Side-chain substitutions in a nanobody directed at a nucleoside diphosphate kinase regulator

The target was the nucleoside diphosphate kinase regulator from the Parcubacteria group, possibly a single domain of it: MNTIYITKNDYEKLMSLINEKSSYDEHDKNLLAELGRATIVASQEIPNDVITMNSLVIFSDTQSGNQLEYWLVFPEDADITQKKISIFSPIGCALLGYKIGDLIEVDIPGGKKKLKVEKILHQPEAEGNYE

The starting binder was a 119-residue nanobody: EVQLLESGGGLVQPGGSLRLSCAASGRTISDYLLAWFRQAPGKERELVSEIDSGGSTEYADSVKGRFTISRDNSKNTLYLQMNSLKPEDTAVYYCNAYNWLRVYGDYYWGQGTLVTVSS

A model of the two together, with the target as the first chain:
Amino acid sequence: MNTIYITKNDYEKLMSLINEKSSYDEHDKNLLAELGRATIVASQEIPNDVITMNSLVIFSDTQSGNQLEYWLVFPEDADITQKKISIFSPIGCALLGYKIGDLIEVDIPGGKKKLKVEKILHQPEAEGNYE
Amino acid sequence: EVQLLESGGGLVQPGGSLRLSCAASGRTISDYLLAWFRQAPGKERELVSEIDSGGSTEYADSVKGRFTISRDNSKNTLYLQMNSLKPEDTAVYYCNAYNWLRVYGDYYWGQGTLVTVSS
């Protein structure tokens, strides 16, 4: 399993959002498991090559070679027409805390999609935004 | 909500051809991963073919070279052209649409269309 890193601010906000739910589905349980194994760091200390909340990420389907570009956002900001995917989507849930070069698997009805993190075009913490 | 309606199944002789269609209603499916599955009597449901939103395709080994998946986003419809049909292709064929970009995933199944290949 690859090591994942999450900022303390992101961890606390995600835990708050999950704790507001009246019931958890499989994706919620998976996100909780990822949060539970994450290395938590201060926002000033998160590596620049790690996906954080509100990052703009390029990743690829390793089988097709298709590249996908999305902002990883909190649910209130989600808007697929603006390329903003919620952390609670299957693909969003799988990306948080991974770094450039990592390989990630996402379950789909036909099996598993294998994704590669290609680039982070924008990471708030790398630009001095620690909120 | 998305509703998927399959059509085009039927009885065909070995070596014959059929074209399956799956019409989606309720929402455009242009950003969905689309797939055909099949289930023969007494067997598990298996992936036949899938096509992503960009048009990239994958096929089960057993159908490569004989089946062609395609999509027409303007008609909100998925197709499966099945050529050189064999008795082993006899199954109920299901359409699937899956959107991994939506909260909790968004997926739909059709009710299936029967394909029978026999002489």

The site on the target comprised helical residues (His27, Pro90, Ile91), strand residues (including Asn66, Leu68, Val106, Lys113 and Leu115) and loop residues (including Phe88, Ile108 and Pro109). Numbering is sequential along each chain and follows no antibody scheme. All structures were modeled, and the binding effects estimated from them have not been tested experimentally. Each trial was compared with the best design so far, called the parent. The starting nanobody could not be placed on the target with confidence.

The first trial, Gly54→Phe/Val103→Pro, was predicted to bind more tightly and became the parent. A defined pose emerged in which Phe54, in CDR2, lay against target residues including Phe59, Asn66, Leu68 and Leu115, and its backbone hydrogen-bonded to Asn66. Pro103, in CDR3, only grazed the target's Ser86, Phe88 and Ser89. The ring offered new nonpolar surface and proline may have stiffened the loop, but their contributions could not be separated.

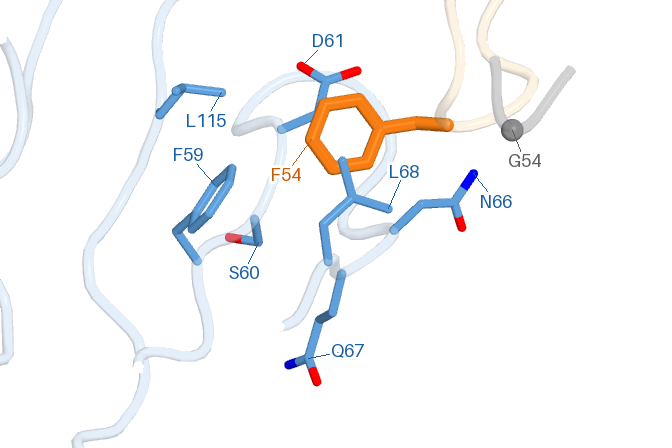
Gly54→Phe near target Phe59, Asn66, Leu68 and Leu115, with the old binder overlaid on the new pose (old residue gray, new orange, target blue). Here and below, any dashes link polar atoms that lie close in one sampled model; some don't hold up in repeat predictions, and the text doesn't count them.

With Tyr104→Gly in CDR3, the nanobody was predicted to bind much more tightly, and the substitution was carried forward. The tyrosine had hydrogen-bonded to the target's Lys21 and rested against Asp25, His27 and Phe88; glycine kept only the backbone hydrogen bond with Phe88. Elsewhere, binder Glu50 replaced Asp52 in a salt bridge with target Lys113, which Leu33 now also touched. Binder Ser56 gained a hydrogen bond to Asn66, and Phe54 left Phe59. Removing the ring may have let the nanobody settle into a better fit.

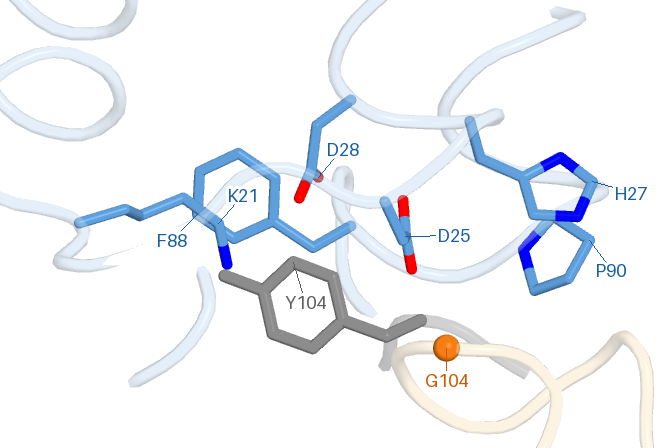
Tyr104→Gly beside target Lys21, Asp25, His27 and Phe88.

The third trial, Trp100→Pro in CDR3, was predicted to bind much more weakly and was discarded. Tryptophan had spanned the target's Pro90, Ile91, Val106, Lys113 and Leu115. Proline retained Pro90 and Ile91, including a backbone hydrogen bond with the latter, and neighboring Leu101 moved against Ile91. Binder Tyr98 also lost its hydrogen bond to target His27. Either this or the reduced nonpolar coverage could have contributed.

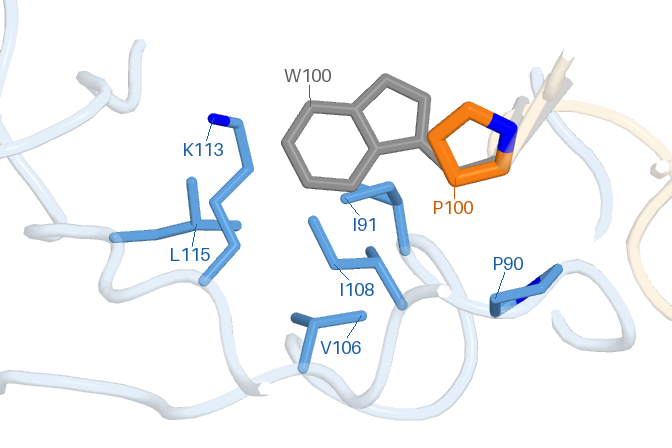
Trp100→Pro with target Pro90, Ile91, Val106, Lys113 and Leu115.

Leu33→Gln in CDR1 left predicted binding about the same, so the parent stood. Leucine had touched the target's Ile108 and Lys113, whereas the polar glutamine made no persistent contact. Hydrogen bonds from binder Ser56 to Asn66, and from Tyr98 to His27 and the Asp107 backbone, disappeared, while binder Tyr107 gained one to His27. That new bond may have compensated in part, and the leucine appeared dispensable.

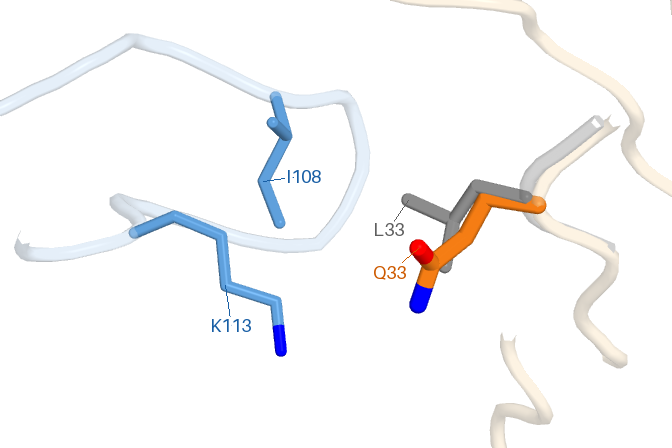
Leu33→Gln near target Ile108 and Lys113.

Next came Tyr107→Asn in CDR3, which was predicted to bind more tightly and became the new parent. The tyrosine had no consistent contact with the target, and asparagine merely brushed its Pro109. Binder Tyr98 meanwhile lost its hydrogen bond to the backbone of target Asp107. These contacts did not explain the improvement.

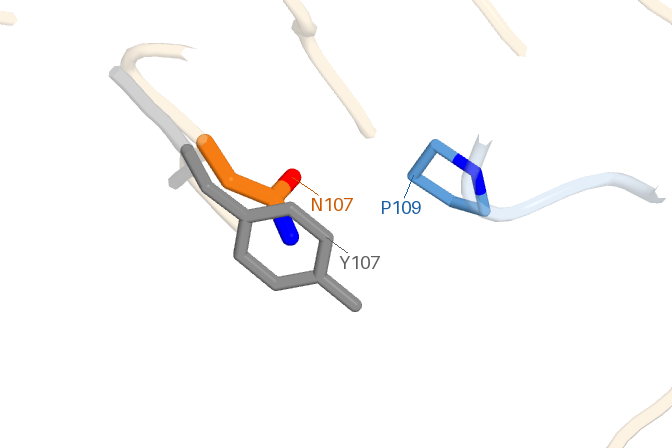
Tyr107→Asn near target Pro109.

Trp100→Pro was tried again on this parent, where it was predicted to bind about as tightly; it was not adopted. As before, proline gave up the target's Val106, Lys113 and Leu115 but held Pro90 and Ile91, with the backbone hydrogen bond and added contact from Leu101. This time the bond between binder Tyr98 and target His27 survived, which may account for some of the difference. The need for tryptophan seemed to depend on the rest of the loop.

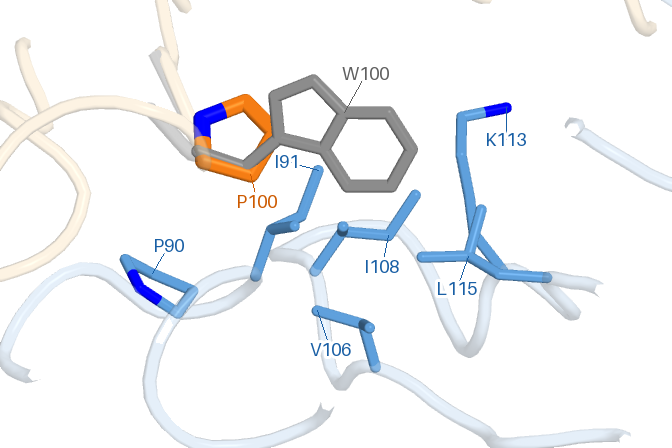
Trp100→Pro on the Asn107 parent, with target Pro90, Ile91, Val106 and Leu115.

The seventh trial, Pro103→Leu, was predicted to bind far more weakly. Leucine pressed against the target's Phe88, which proline had only skimmed, and binder Leu101 reached target Ile80, although Ser56 lost its bond to Asn66. Since added contact did not help, proline's value probably lay in restricting the CDR3 backbone, and it was kept.

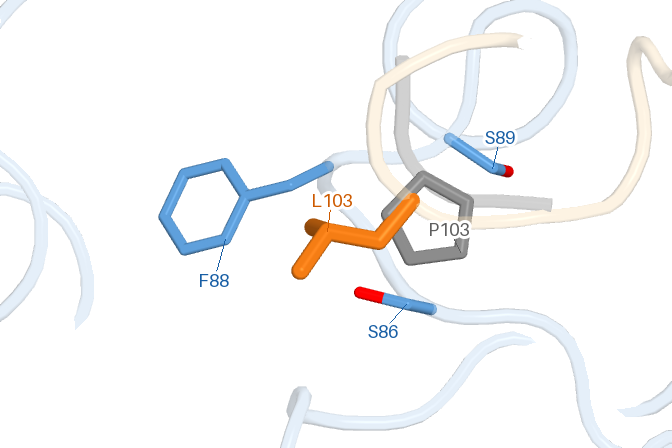
Pro103→Leu beside target Ser86, Phe88 and Ser89.

For Phe54→Leu, predicted binding was essentially unchanged, and the parent was retained. The ring by now contacted the target's Asn66 and Leu68, while leucine reached only Asn66. Binder Ser56 lost its hydrogen bond, and Pro103 drew closer to target Phe88. Neither the aromatic ring nor the serine's bond appeared essential.

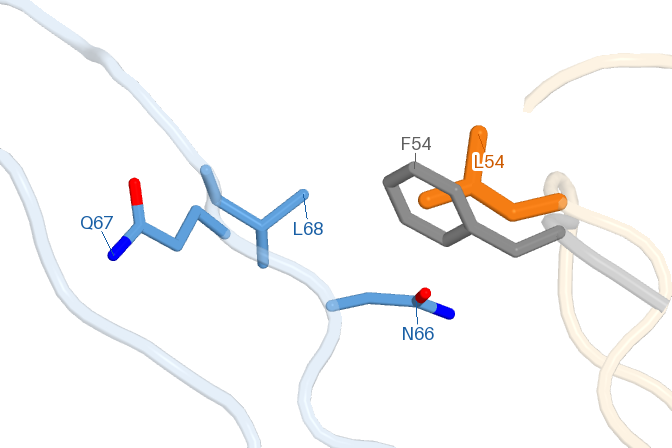
Phe54→Leu near target Asn66, Gln67 and Leu68.

Asn96→Gly, at the base of CDR3, was predicted to bind much more weakly and was dropped. Asparagine had rested against the target's Pro109, and glycine lost that contact. Binder Leu47 and Trp100 also parted from target Gly110 and Val106, respectively. New contacts, including a salt bridge from binder Asp52 to Lys113, did not compensate. Glycine may have left a gap beside Pro109 and loosened the loop.

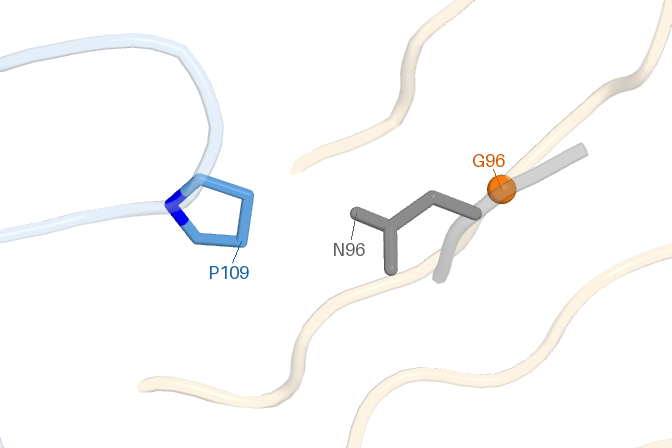
Asn96→Gly next to target Pro109.

With Tyr98→Leu in CDR3, the design was again predicted to bind much more weakly, leaving the parent in place. Tyrosine had lain against the target's Pro90, Ile108 and Pro109 while hydrogen-bonding to His27. Leucine, shorter and without a hydroxyl, kept only Ile108 and Pro109. Binder Trp100 withdrew from Val106 and Leu115, and Arg102 from Ile80, although Pro103 gained contact. The tyrosine seemed both to bridge the site and to position its neighbors.

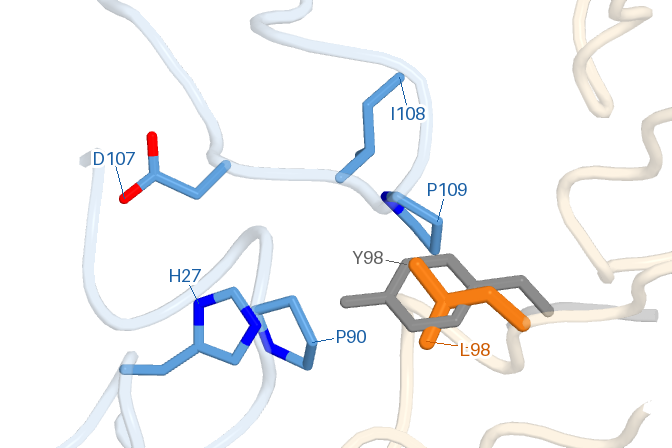
Tyr98→Leu among target His27, Pro90, Ile108 and Pro109.

The eleventh trial, Ser56→Arg in CDR2, was predicted to bind more weakly and was rejected. Arginine exchanged the hydrogen bond to target Asn66 for contact with Ser64, and binder Leu33 left Ile108. A close approach between the like charges of binder Asp52 and target Asp61 was relieved, without net benefit. Because the serine's bond had been lost harmlessly before, arginine's bulk or charge was the likelier cause.

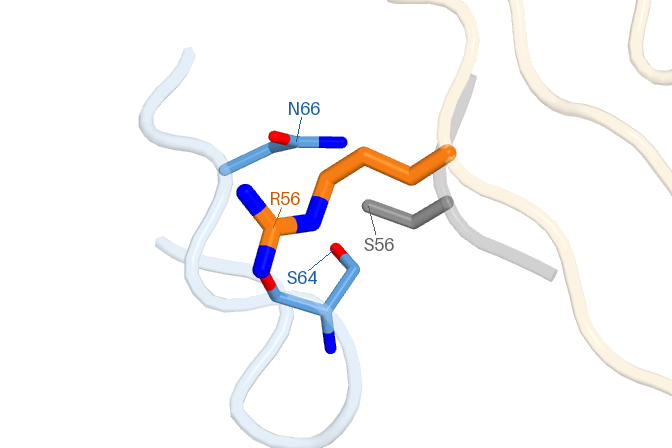
Ser56→Arg near target Ser64 and Asn66.

Phe54→Asn made no appreciable difference to predicted binding and was not carried forward. The small polar side chain lost the target's Leu68 and scarcely reached Asn66. Together with the leucine variant, this suggested that the ring contributed little in this parent, whatever its role in the first trial.

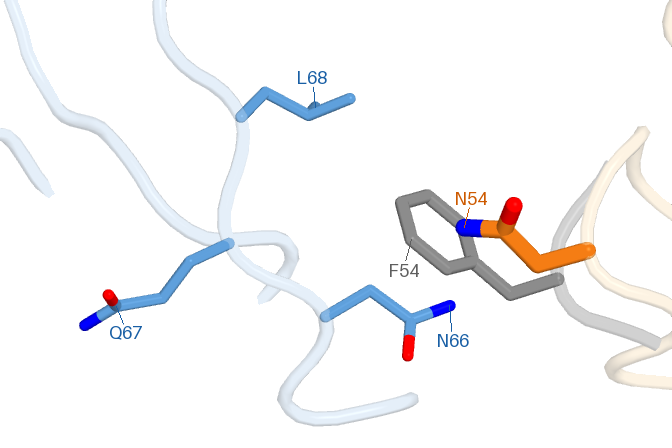
Phe54→Asn near target Asn66, Gln67 and Leu68.

The pair Ser56→Gly/Tyr98→Trp was predicted to bind far more weakly and was set aside. Gly56 only grazed the target's Ser64 and Asn66, with no hydrogen bond. Trp98 preserved contact with Pro90, Ile108 and Pro109 and touched His27, but no longer hydrogen-bonded to it. A preference for tyrosine's size and hydroxyl would agree with the leucine result, although neither substitution was tested alone.

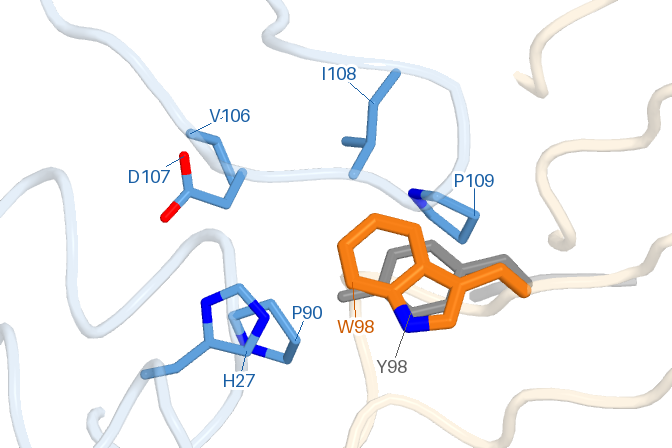
Tyr98→Trp among target His27, Pro90, Ile108 and Pro109.

Gly104→Ile was predicted to bind more weakly, so glycine remained. In this parent, glycine lightly touched the target's Asp25, Phe88, Ser89 and Pro90, whereas isoleucine made no lasting contact. As with the original tyrosine, a bulky residue probably hindered the loop's close approach or its preferred backbone shape.

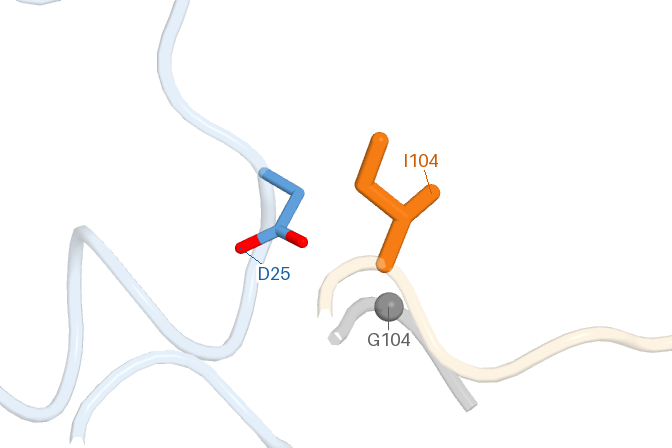
Gly104→Ile near target Asp25.

The fifteenth trial, Phe54→Ile/Tyr98→Val, was predicted to bind much more weakly and was discarded. No reliable pose was obtained, so the former contacts of Phe54 with the target's Asn66 and Leu68, and of Tyr98 with His27, Pro90, Ile108 and Pro109, had no counterparts. Earlier trials made position 98 the more plausible cause, but this pair did not isolate it.

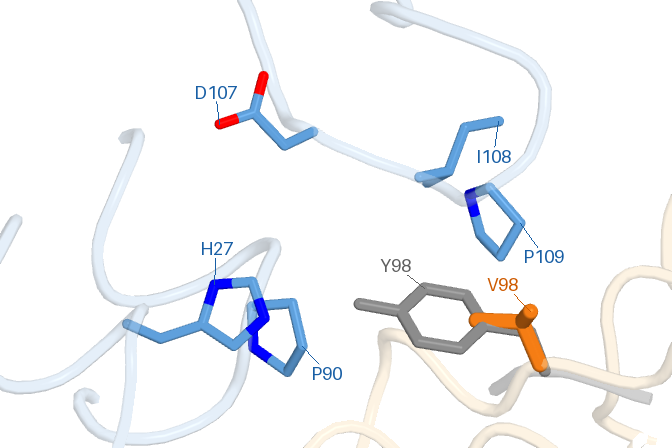
Tyr98→Val with target His27, Pro90, Ile108 and Pro109.

The best design overall, Gly54→Phe/Val103→Pro/Tyr104→Gly/Tyr107→Asn, had a confidently modeled interface and was predicted to bind far more tightly than the starting nanobody: EVQLLESGGGLVQPGGSLRLSCAASGRTISDYLLAWFRQAPGKERELVSEIDSFGSTEYADSVKGRFTISRDNSKNTLYLQMNSLKPEDTAVYYCNAYNWLRPGGDNYWGQGTLVTVSS

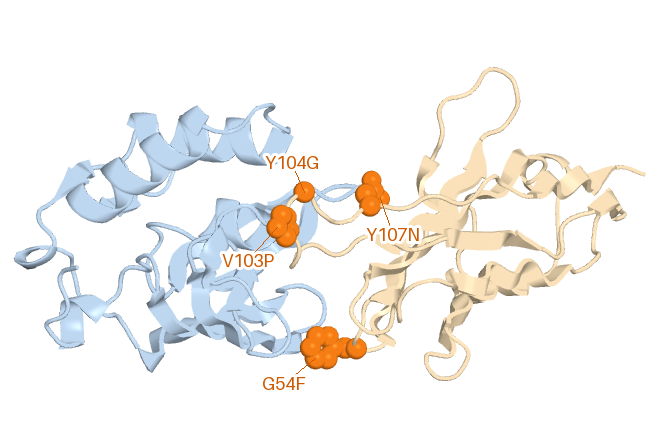
The final complex, with the target pale blue, the binder pale orange and side chains differing from the start as orange spheres.

The predictions favored an interface carried by CDR3. Binder Tyr98 covered the target's Pro90, Ile108 and Pro109 and hydrogen-bonded to His27, while Asn96, with framework Phe37 and Leu47, met the Pro109–Gly110 loop. Position 100 supplied nonpolar contact and a backbone bond at Ile91, and tryptophan served on both parents tested. Leu101, Arg102 and the salt bridge from Glu50 to target Lys113 extended the interface but were never varied. Proline was preferred at 103, glycine at 104 and asparagine over tyrosine at 107, whereas positions 33 and 54 tolerated polar replacements. The models argued against replacing Tyr98, and against glycine at 96, arginine at 56, leucine at 103 and bulky side chains at 104.